The nanobody covered a patch of its target made of a short loop and the face of a neighbouring helix. The target was a eukaryotic protein containing the domain of large ribosomal subunit protein eL14. Every structure and outcome here was predicted in silico, and none was measured.

Target sequence: MPFRRYVELGRVAMVNYGPDYGKLVVIVDFIDQNRALVDAPGMVRCQYNFKRLGLTDQVISVGKTPSKEELKAAWDSADVAGTFAASSWGKKLAKRKAKVESTDFSRYKDMVARVKRNRKVRAAMKA

Starting nanobody: EVQLVESGGGVVQPGGSLRLSCVASRIDFRRIAMAWYRQTPGNQRDWLATINARGQAYYADSVKGRFTVSRDNAKNTVYLQMNSLRPEDTALYYCRDNNYDYWGQGTLVTVSS

Here is the predicted structure of the unmutated complex.
């Protein structure tokens, strides 16, 4: 079974560099050997170098240069965000994000717990 | 190399129904998404409906509830069932192979009293 992800119309990709880092987009046209035209609901259709895109396994059924209505319908029906979130890649990102956010609050809790433990240890050592 | 041939167009009264067919050749039809568009003179083609290789269908708001797209992979055919037709539905109707960007020559639908 082929496991390679190809650059093709309807391929869902994630932006790997720049201000849109981490956003999901769909390839809707090819500009040249190095660049694709990409789009998503709520964004302005724009060009990206393929090197700035990480291909996902999902391909949605949208033709070349679709209208925004056609793109939104295909995106919503395929549940692009939900499909990515359920993927191995999406799950790894969710775990990393949760760890970072939890780590900020967890660092506070760990600091408080350390202070309490140190007080107990110092008290026990005097005993 | 892909050829798409639409048929089933004609003249129908408002409120009537038509079923369009599009037969595809020289393609692995089971693996492609097919779409229907329509065009009036002087305007761009408007997207109507798409049916993916798995048989899931998506519709433009203007036709949702009135039009139904379906496919028969054994016959390499996609269908557009059009109900409750209105004069505004008068147009040249095209099928499209969304994977390889092939178009048919179109079939004319006229809705008039």
């Amino acid at each position: 079974m082929p496991f390679r992800r190809y650059v093709e119309l309807g391929r869902v990709a994630m932006v790997n560099y720049g201000p849109d880092y981490g956003k999901l987009v769909v390839i809707v046209d090819f500009i040249d050997q190095n660049r694709a035209l990409v789009d998503a609901p709520g964004m302005v259709r724009c060009q990206y170098n393929f090197k700035r895109l990480g291909l996902t396994d999902q391909v949605i059924s949208v033709g070349k240069t679709p209208s925004k209505e056609e793109l939104k319908a295909a995106w919503d029906s395929a549940d692009v965000a939900g499909t990515f979130a359920a993927s191995s890649w999406g799950k790894k990102l969710a775990k990393r994000k949760a760890k970072v956010e939890s780590t900020d609050f967890s660092r506070y809790k760990d600091m408080v717990a350390r202070v309490k433990r140190n007080r107990k240890v110092r008290a026990a050592m005097k005993a | 190399e892909v050829q798409l041939v639409e048929s089933g167009g004609g003249v129908v009264q408002p409120g009537g129904s038509l079923r369009l067919s599009c037969v595809a050749s020289r393609i692995d039809f089971r693996r492609i998404a097919m779409a229907w568009y329509r065009q009036t003179p002087g305007n761009q083609r408007d997207w109507l409906a798409t049916i993916n290789a798995r048989g899931q269908a998506y519709y433009a708001d203007s036709v949702k509830g009135r039009f139904t797209v379906s496919r028969d992979n054994a016959k390499n055919t996609v269908y557009l069932q059009m109900n409750s037709l209105r004069p505004e539905d008068t147009a040249l109707y095209y099928c499209r192979d969304n994977n390889y960007d092939y178009w048919g020559q179109g079939t004319l639908v006229t809705v008039s009293s």

Residues are numbered sequentially along each chain, without an antibody scheme. At the start, the target loop (Ser61 to Lys64) met the binder's Ala33 in CDR1 and Arg96, Asn98 and Asp101 in CDR3. The target helix (Glu69, Glu70, Ala73, Ala74 and Ser77) met the binder's Tyr58 in CDR2 and its framework residues Tyr37, Trp47 and Asp61. Each mutant carried one mutation in the nanobody and was compared with the parent, the best design up to that point.

The mutation p.Tyr58Phe was predicted to be an improvement. Both rings lay against the target's Ala73, Ala74 and Ser77, so the contacts did not explain the gain. Removing the hydroxyl may have suited a helix face rich in alanine methyl groups. This mutant became the parent.

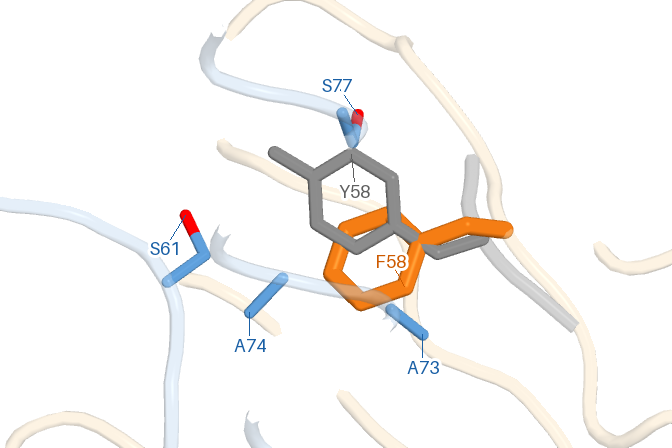
Binder p.Tyr58Phe beside target Ser61, Ala73, Ala74 and Ser77, with the old side chain in gray, the new in orange and target residues in blue. The close-ups each come from a single predicted structure, whose polar contacts are dashed; a bond that most other predictions lack is treated as absent in the text.

In CDR3, p.Asn98Asp was predicted to be highly detrimental to binding. Asn98 had rested on the target's Val62 and Gly63, whereas the mutant could not be placed reliably on the target. Aspartate is close to asparagine in size, so the likely trouble was a negative charge against uncharged loop residues, near the target's Glu70.

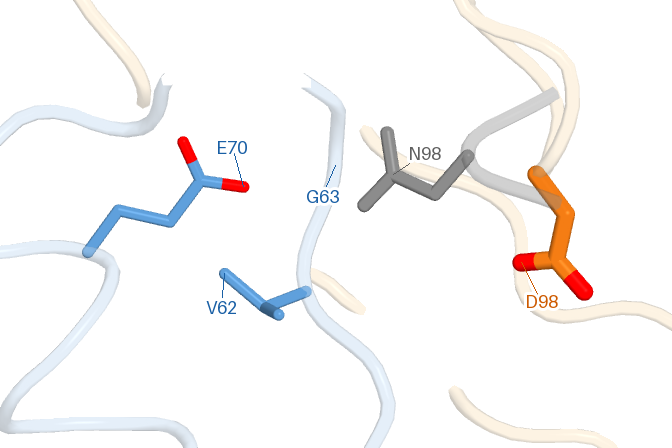
Binder p.Asn98Asp, overlaid on the parent's pose, with target Val62, Gly63 and Glu70.

On the prediction for p.Asn52Asp, in CDR2, binding became stronger. Either side chain only grazed the target's Ser61, and the new contacts arose elsewhere. The binder's Gln56 formed hydrogen bonds to the backbone and side chain of target Ser77, and its Asp101 formed a salt bridge with target Lys64. The effect was probably indirect, perhaps a small shift in how the nanobody sat. Asp52 was carried forward alongside Phe58.

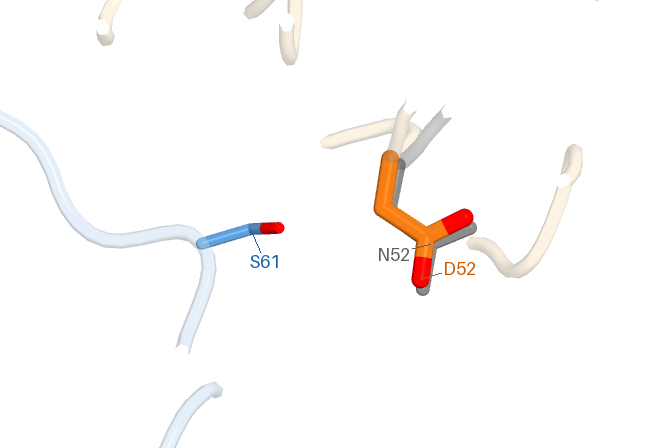
Binder p.Asn52Asp with target Ser61.

Given p.Arg96Glu, predicted binding dropped steeply. Arg96 had reached from CDR3 to lie on the target's Gly63 and hydrogen bond to the backbone of Lys64, but the mutant had no dependable pose. Glutamate is shorter, carries the opposite charge and cannot donate a hydrogen bond, and any of these differences could have mattered.

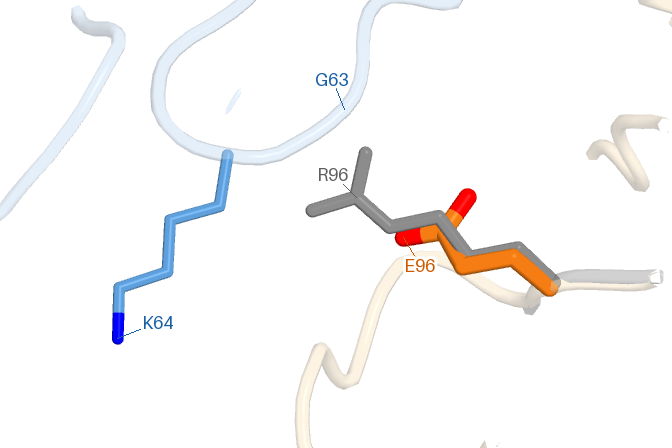
Binder p.Arg96Glu, overlaid on the parent's pose, with target Gly63 and Lys64.

As modelled, p.Asp52Gly was a large loss for binding. Asp52 had only skimmed the target's Ser61, yet with glycine the placement of the whole nanobody became uncertain. So light a contact hardly accounted for this. A short polar side chain may have helped hold CDR2 in shape, where glycine would leave the backbone freer.

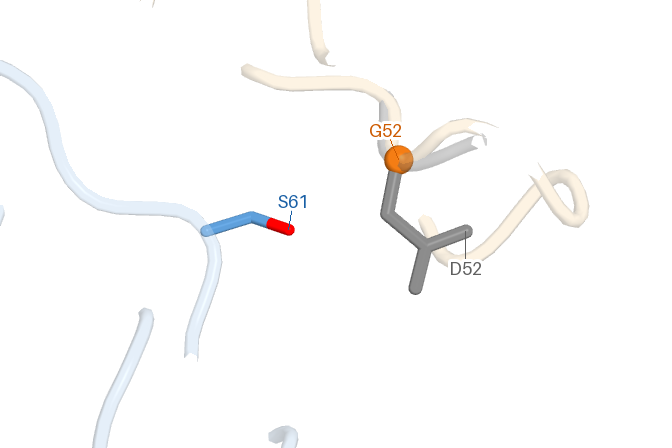
Binder p.Asp52Gly, overlaid on the parent's pose, with target Ser61.

The mutation p.Asp101Gly weakened predicted binding. Asp101 had lain against the target's Lys64 and paired with its charge, while glycine made no lasting contact. The binder's Arg96 also lost its hydrogen bond to the Lys64 backbone, and Asn98 came off Val62. The aspartate therefore seemed to steady CDR3 along the target loop.

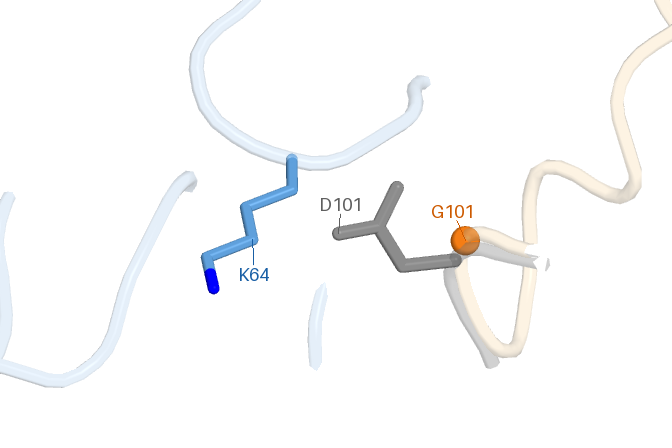
Binder p.Asp101Gly with target Lys64.

In CDR2, p.Phe58Ile was predicted to be a setback. In this parent, Phe58 spanned the target's Ser61, Ala73, Ala74 and Ser77, but isoleucine reached only the alanines. The binder's Ala33 also left target Ser61, and Gln56 lost its bond to the Ser77 backbone. Hydrophobic character alone apparently could not replace the reach of a flat ring.

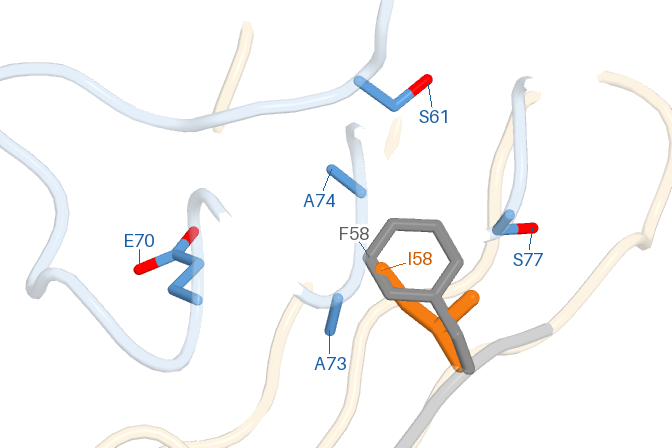
Binder p.Phe58Ile with target Ser61, Glu70, Ala73, Ala74 and Ser77.

Relative to the parent, p.Arg96Gln was expected to be severely detrimental. Arginine's contacts with the target's Gly63 and the Lys64 backbone gave way to a complex with no trustworthy arrangement. Glutamine is neutral and can donate hydrogen bonds, so the glutamate result was unlikely to reflect negative charge alone. Arginine's length or positive charge seemed to be needed.

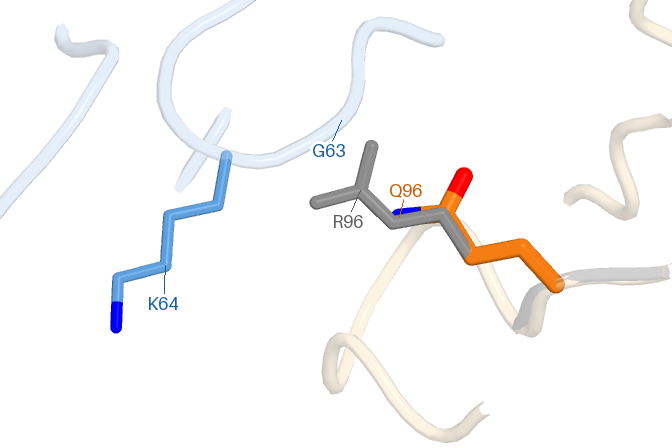
Binder p.Arg96Gln, overlaid on the parent's pose, with target Gly63 and Lys64.

By the computation, the reversion p.Phe58Tyr made binding weaker. Tyrosine kept the ring's contacts with the target's Ala73, Ala74 and Ser77, and replaced packing on Ser61 with a hydrogen bond to its backbone. Meanwhile, the salt bridge from binder Asp101 to target Lys64 disappeared. The new bond may not have repaid the cost of taking the hydroxyl out of water, which agreed with the earlier comparison of these rings.

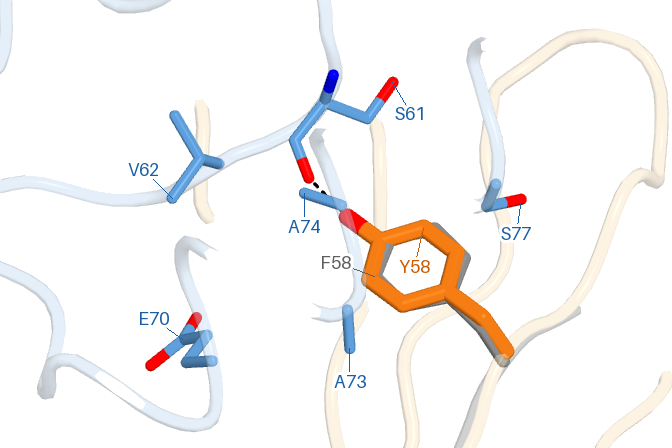
Binder p.Phe58Tyr with target Ser61, Val62, Glu70, Ala73, Ala74 and Ser77.

With p.Arg96Trp, modelled binding fell sharply. Where arginine had followed the target's Gly63 to the backbone of Lys64, tryptophan yielded no convincing pose. Bulk was evidently no substitute, and a rigid ring probably could not mimic a long, flexible chain with a charged tip.

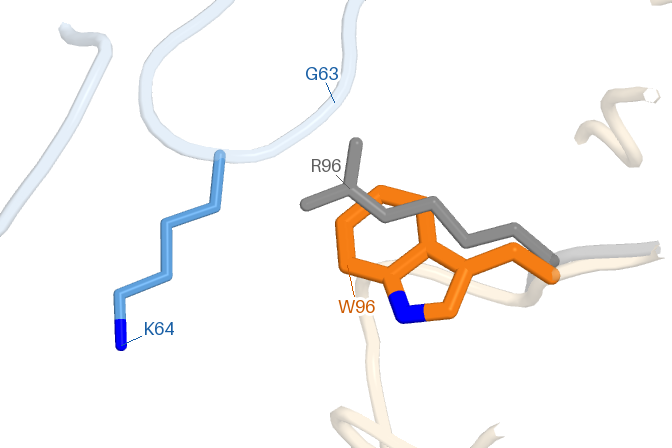
Binder p.Arg96Trp, overlaid on the parent's pose, with target Gly63 and Lys64.

In the prediction, p.Phe58Asn was a major loss. Of the target surface that phenylalanine had covered, asparagine touched only Ala73. The binder's Ala33 lost its contact with target Ser61, and the Asp101 salt bridge to Lys64 broke. Being both small and polar probably made asparagine a poorer match for the alanines than isoleucine.

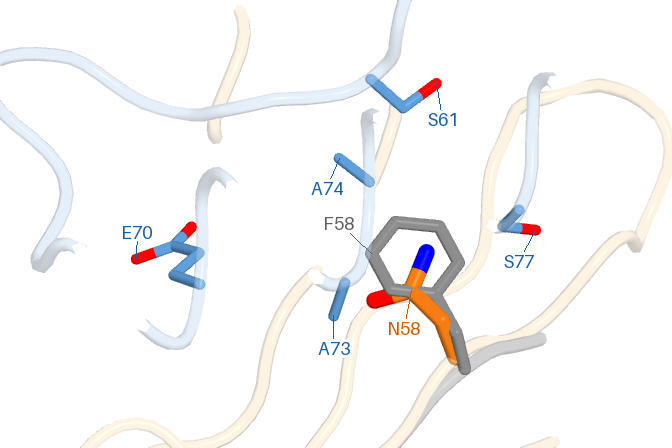
Binder p.Phe58Asn with target Ser61, Glu70, Ala73, Ala74 and Ser77.

The mutation p.Phe58Ser greatly weakened computed binding. Serine kept the target's Ala73 but gave up Ser61, Ala74 and Ser77, and binder Asp101 again lost its salt bridge. Together, the mutants at this position suggested that the helix face was best covered by a broad nonpolar side chain.

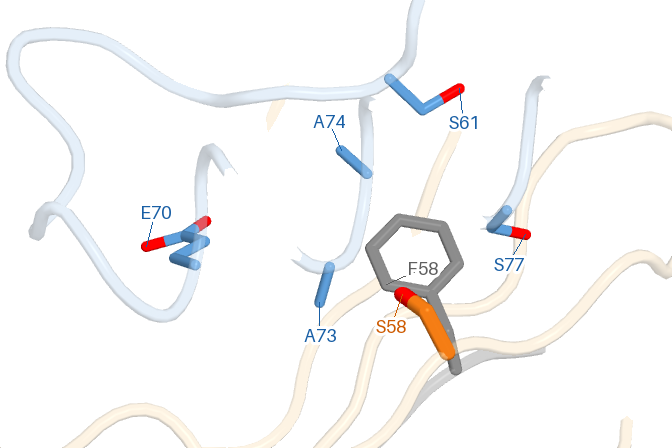
Binder p.Phe58Ser with target Ser61, Glu70, Ala73, Ala74 and Ser77.

In CDR3, p.Asn98Leu was likely an improvement, according to the prediction. Leucine sat on the target's Val62 and Gly63 as asparagine had, and presumably suited them better by being nonpolar, which also fitted the aspartate result. The gain came although the binder's Ala33 and Phe58 drew away from target Ser61 and the Asp101 salt bridge was lost, so those contacts appeared dispensable here. Leu98 joined Phe58 and Asp52 in the parent.

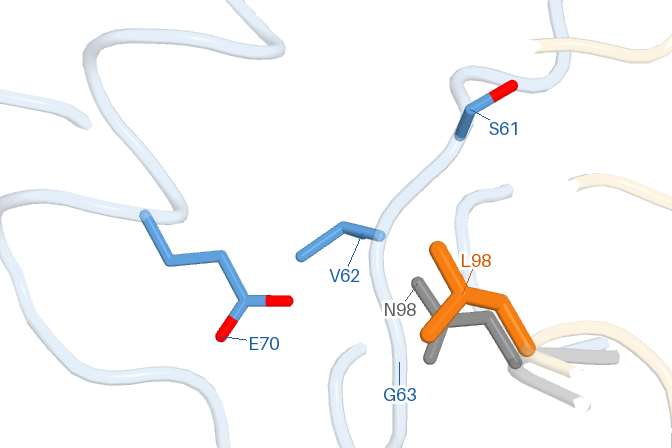
Binder p.Asn98Leu with target Ser61, Val62, Gly63 and Glu70.

Against this parent, the reversion p.Asp52Asn was predicted to be roughly neutral. Both residues just brushed the target's Ser61, although with asparagine the binder's Gln56 lost its hydrogen bonds to target Ser77. With Leu98 present, neither those bonds nor the charge at position 52 seemed to add much. The parent kept Asp52.

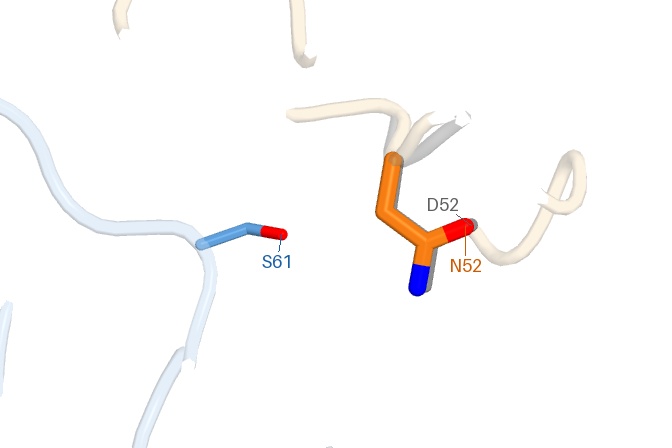
Binder p.Asp52Asn with target Ser61.

On the prediction for p.Tyr59Ser, binding was essentially no different. Neither side chain at this CDR2 position made a persistent contact with the target, which probably explained why a ring could be spared here, right beside Phe58. Tyr59 was retained.

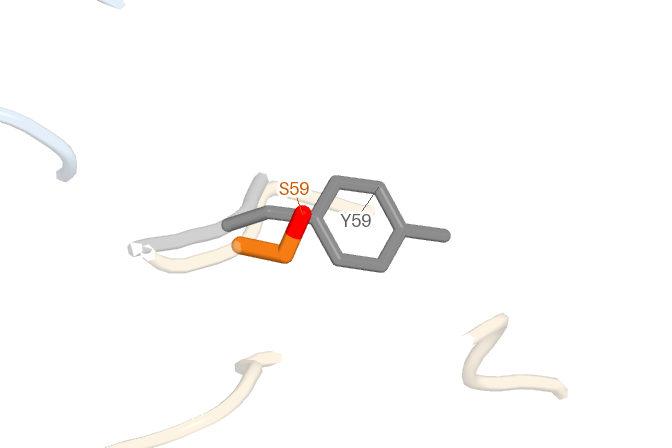
Binder p.Tyr59Ser, with no target residue near enough to be drawn.

Given p.Gln56His, also in CDR2, expected binding stayed about level. Glutamine had hydrogen bonded to both the backbone and the side chain of the target's Ser77, and histidine kept only the side-chain bond. This end of the interface seemed to accept either polar residue. Gln56 stayed in place.

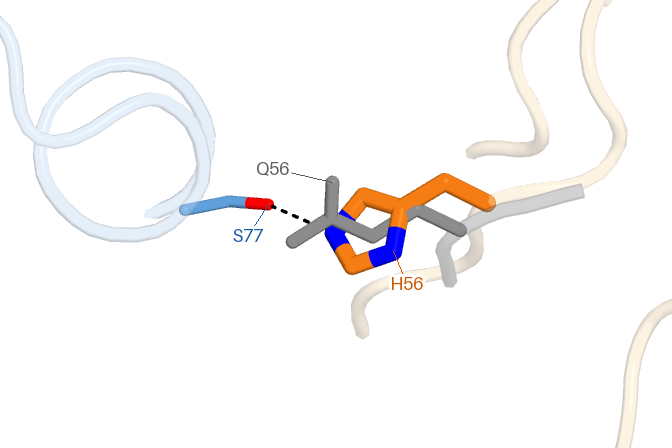
Binder p.Gln56His with target Ser77.

The best design overall was p.Asn52Asp+p.Tyr58Phe+p.Asn98Leu. It was predicted to bind far better than the starting nanobody, although confidence in its modelled interface was only moderate.

Final nanobody: EVQLVESGGGVVQPGGSLRLSCVASRIDFRRIAMAWYRQTPGNQRDWLATIDARGQAFYADSVKGRFTVSRDNAKNTVYLQMNSLRPEDTALYYCRDLNYDYWGQGTLVTVSS

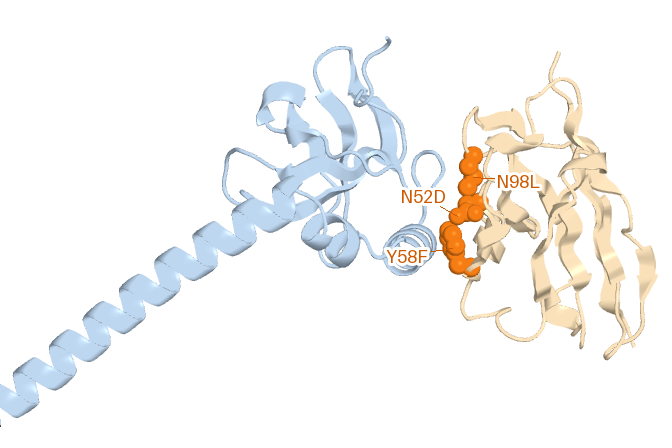
The whole final complex, with the target in pale blue, the binder in pale orange and the side chains that differ from the start as orange spheres.

For this target, the predictions favored nonpolar cover in two places: an aromatic ring without a hydroxyl at binder position 58, over the target's Ala73, Ala74 and Ser77, and leucine at 98, over Val62 and Gly63. They also favored keeping Arg96 and Asp101, although neither was among the final model's contacts and both were tested only before Leu98 arrived. Position 52 suited a short polar side chain, 56 took glutamine or histidine beside target Ser77, and 59 tolerated serine.

The framework carried the rest of the interface and was never varied. Binder Tyr37 hydrogen bonded to target Glu70, Trp47 lay on Glu69, Glu70 and Ala73, and Asp61 made a backbone hydrogen bond with Glu69 despite their like charges. The predictions argued against smaller or more polar residues at 58, a negative charge at 98, glycine at 52 or 101, and every replacement tried for Arg96.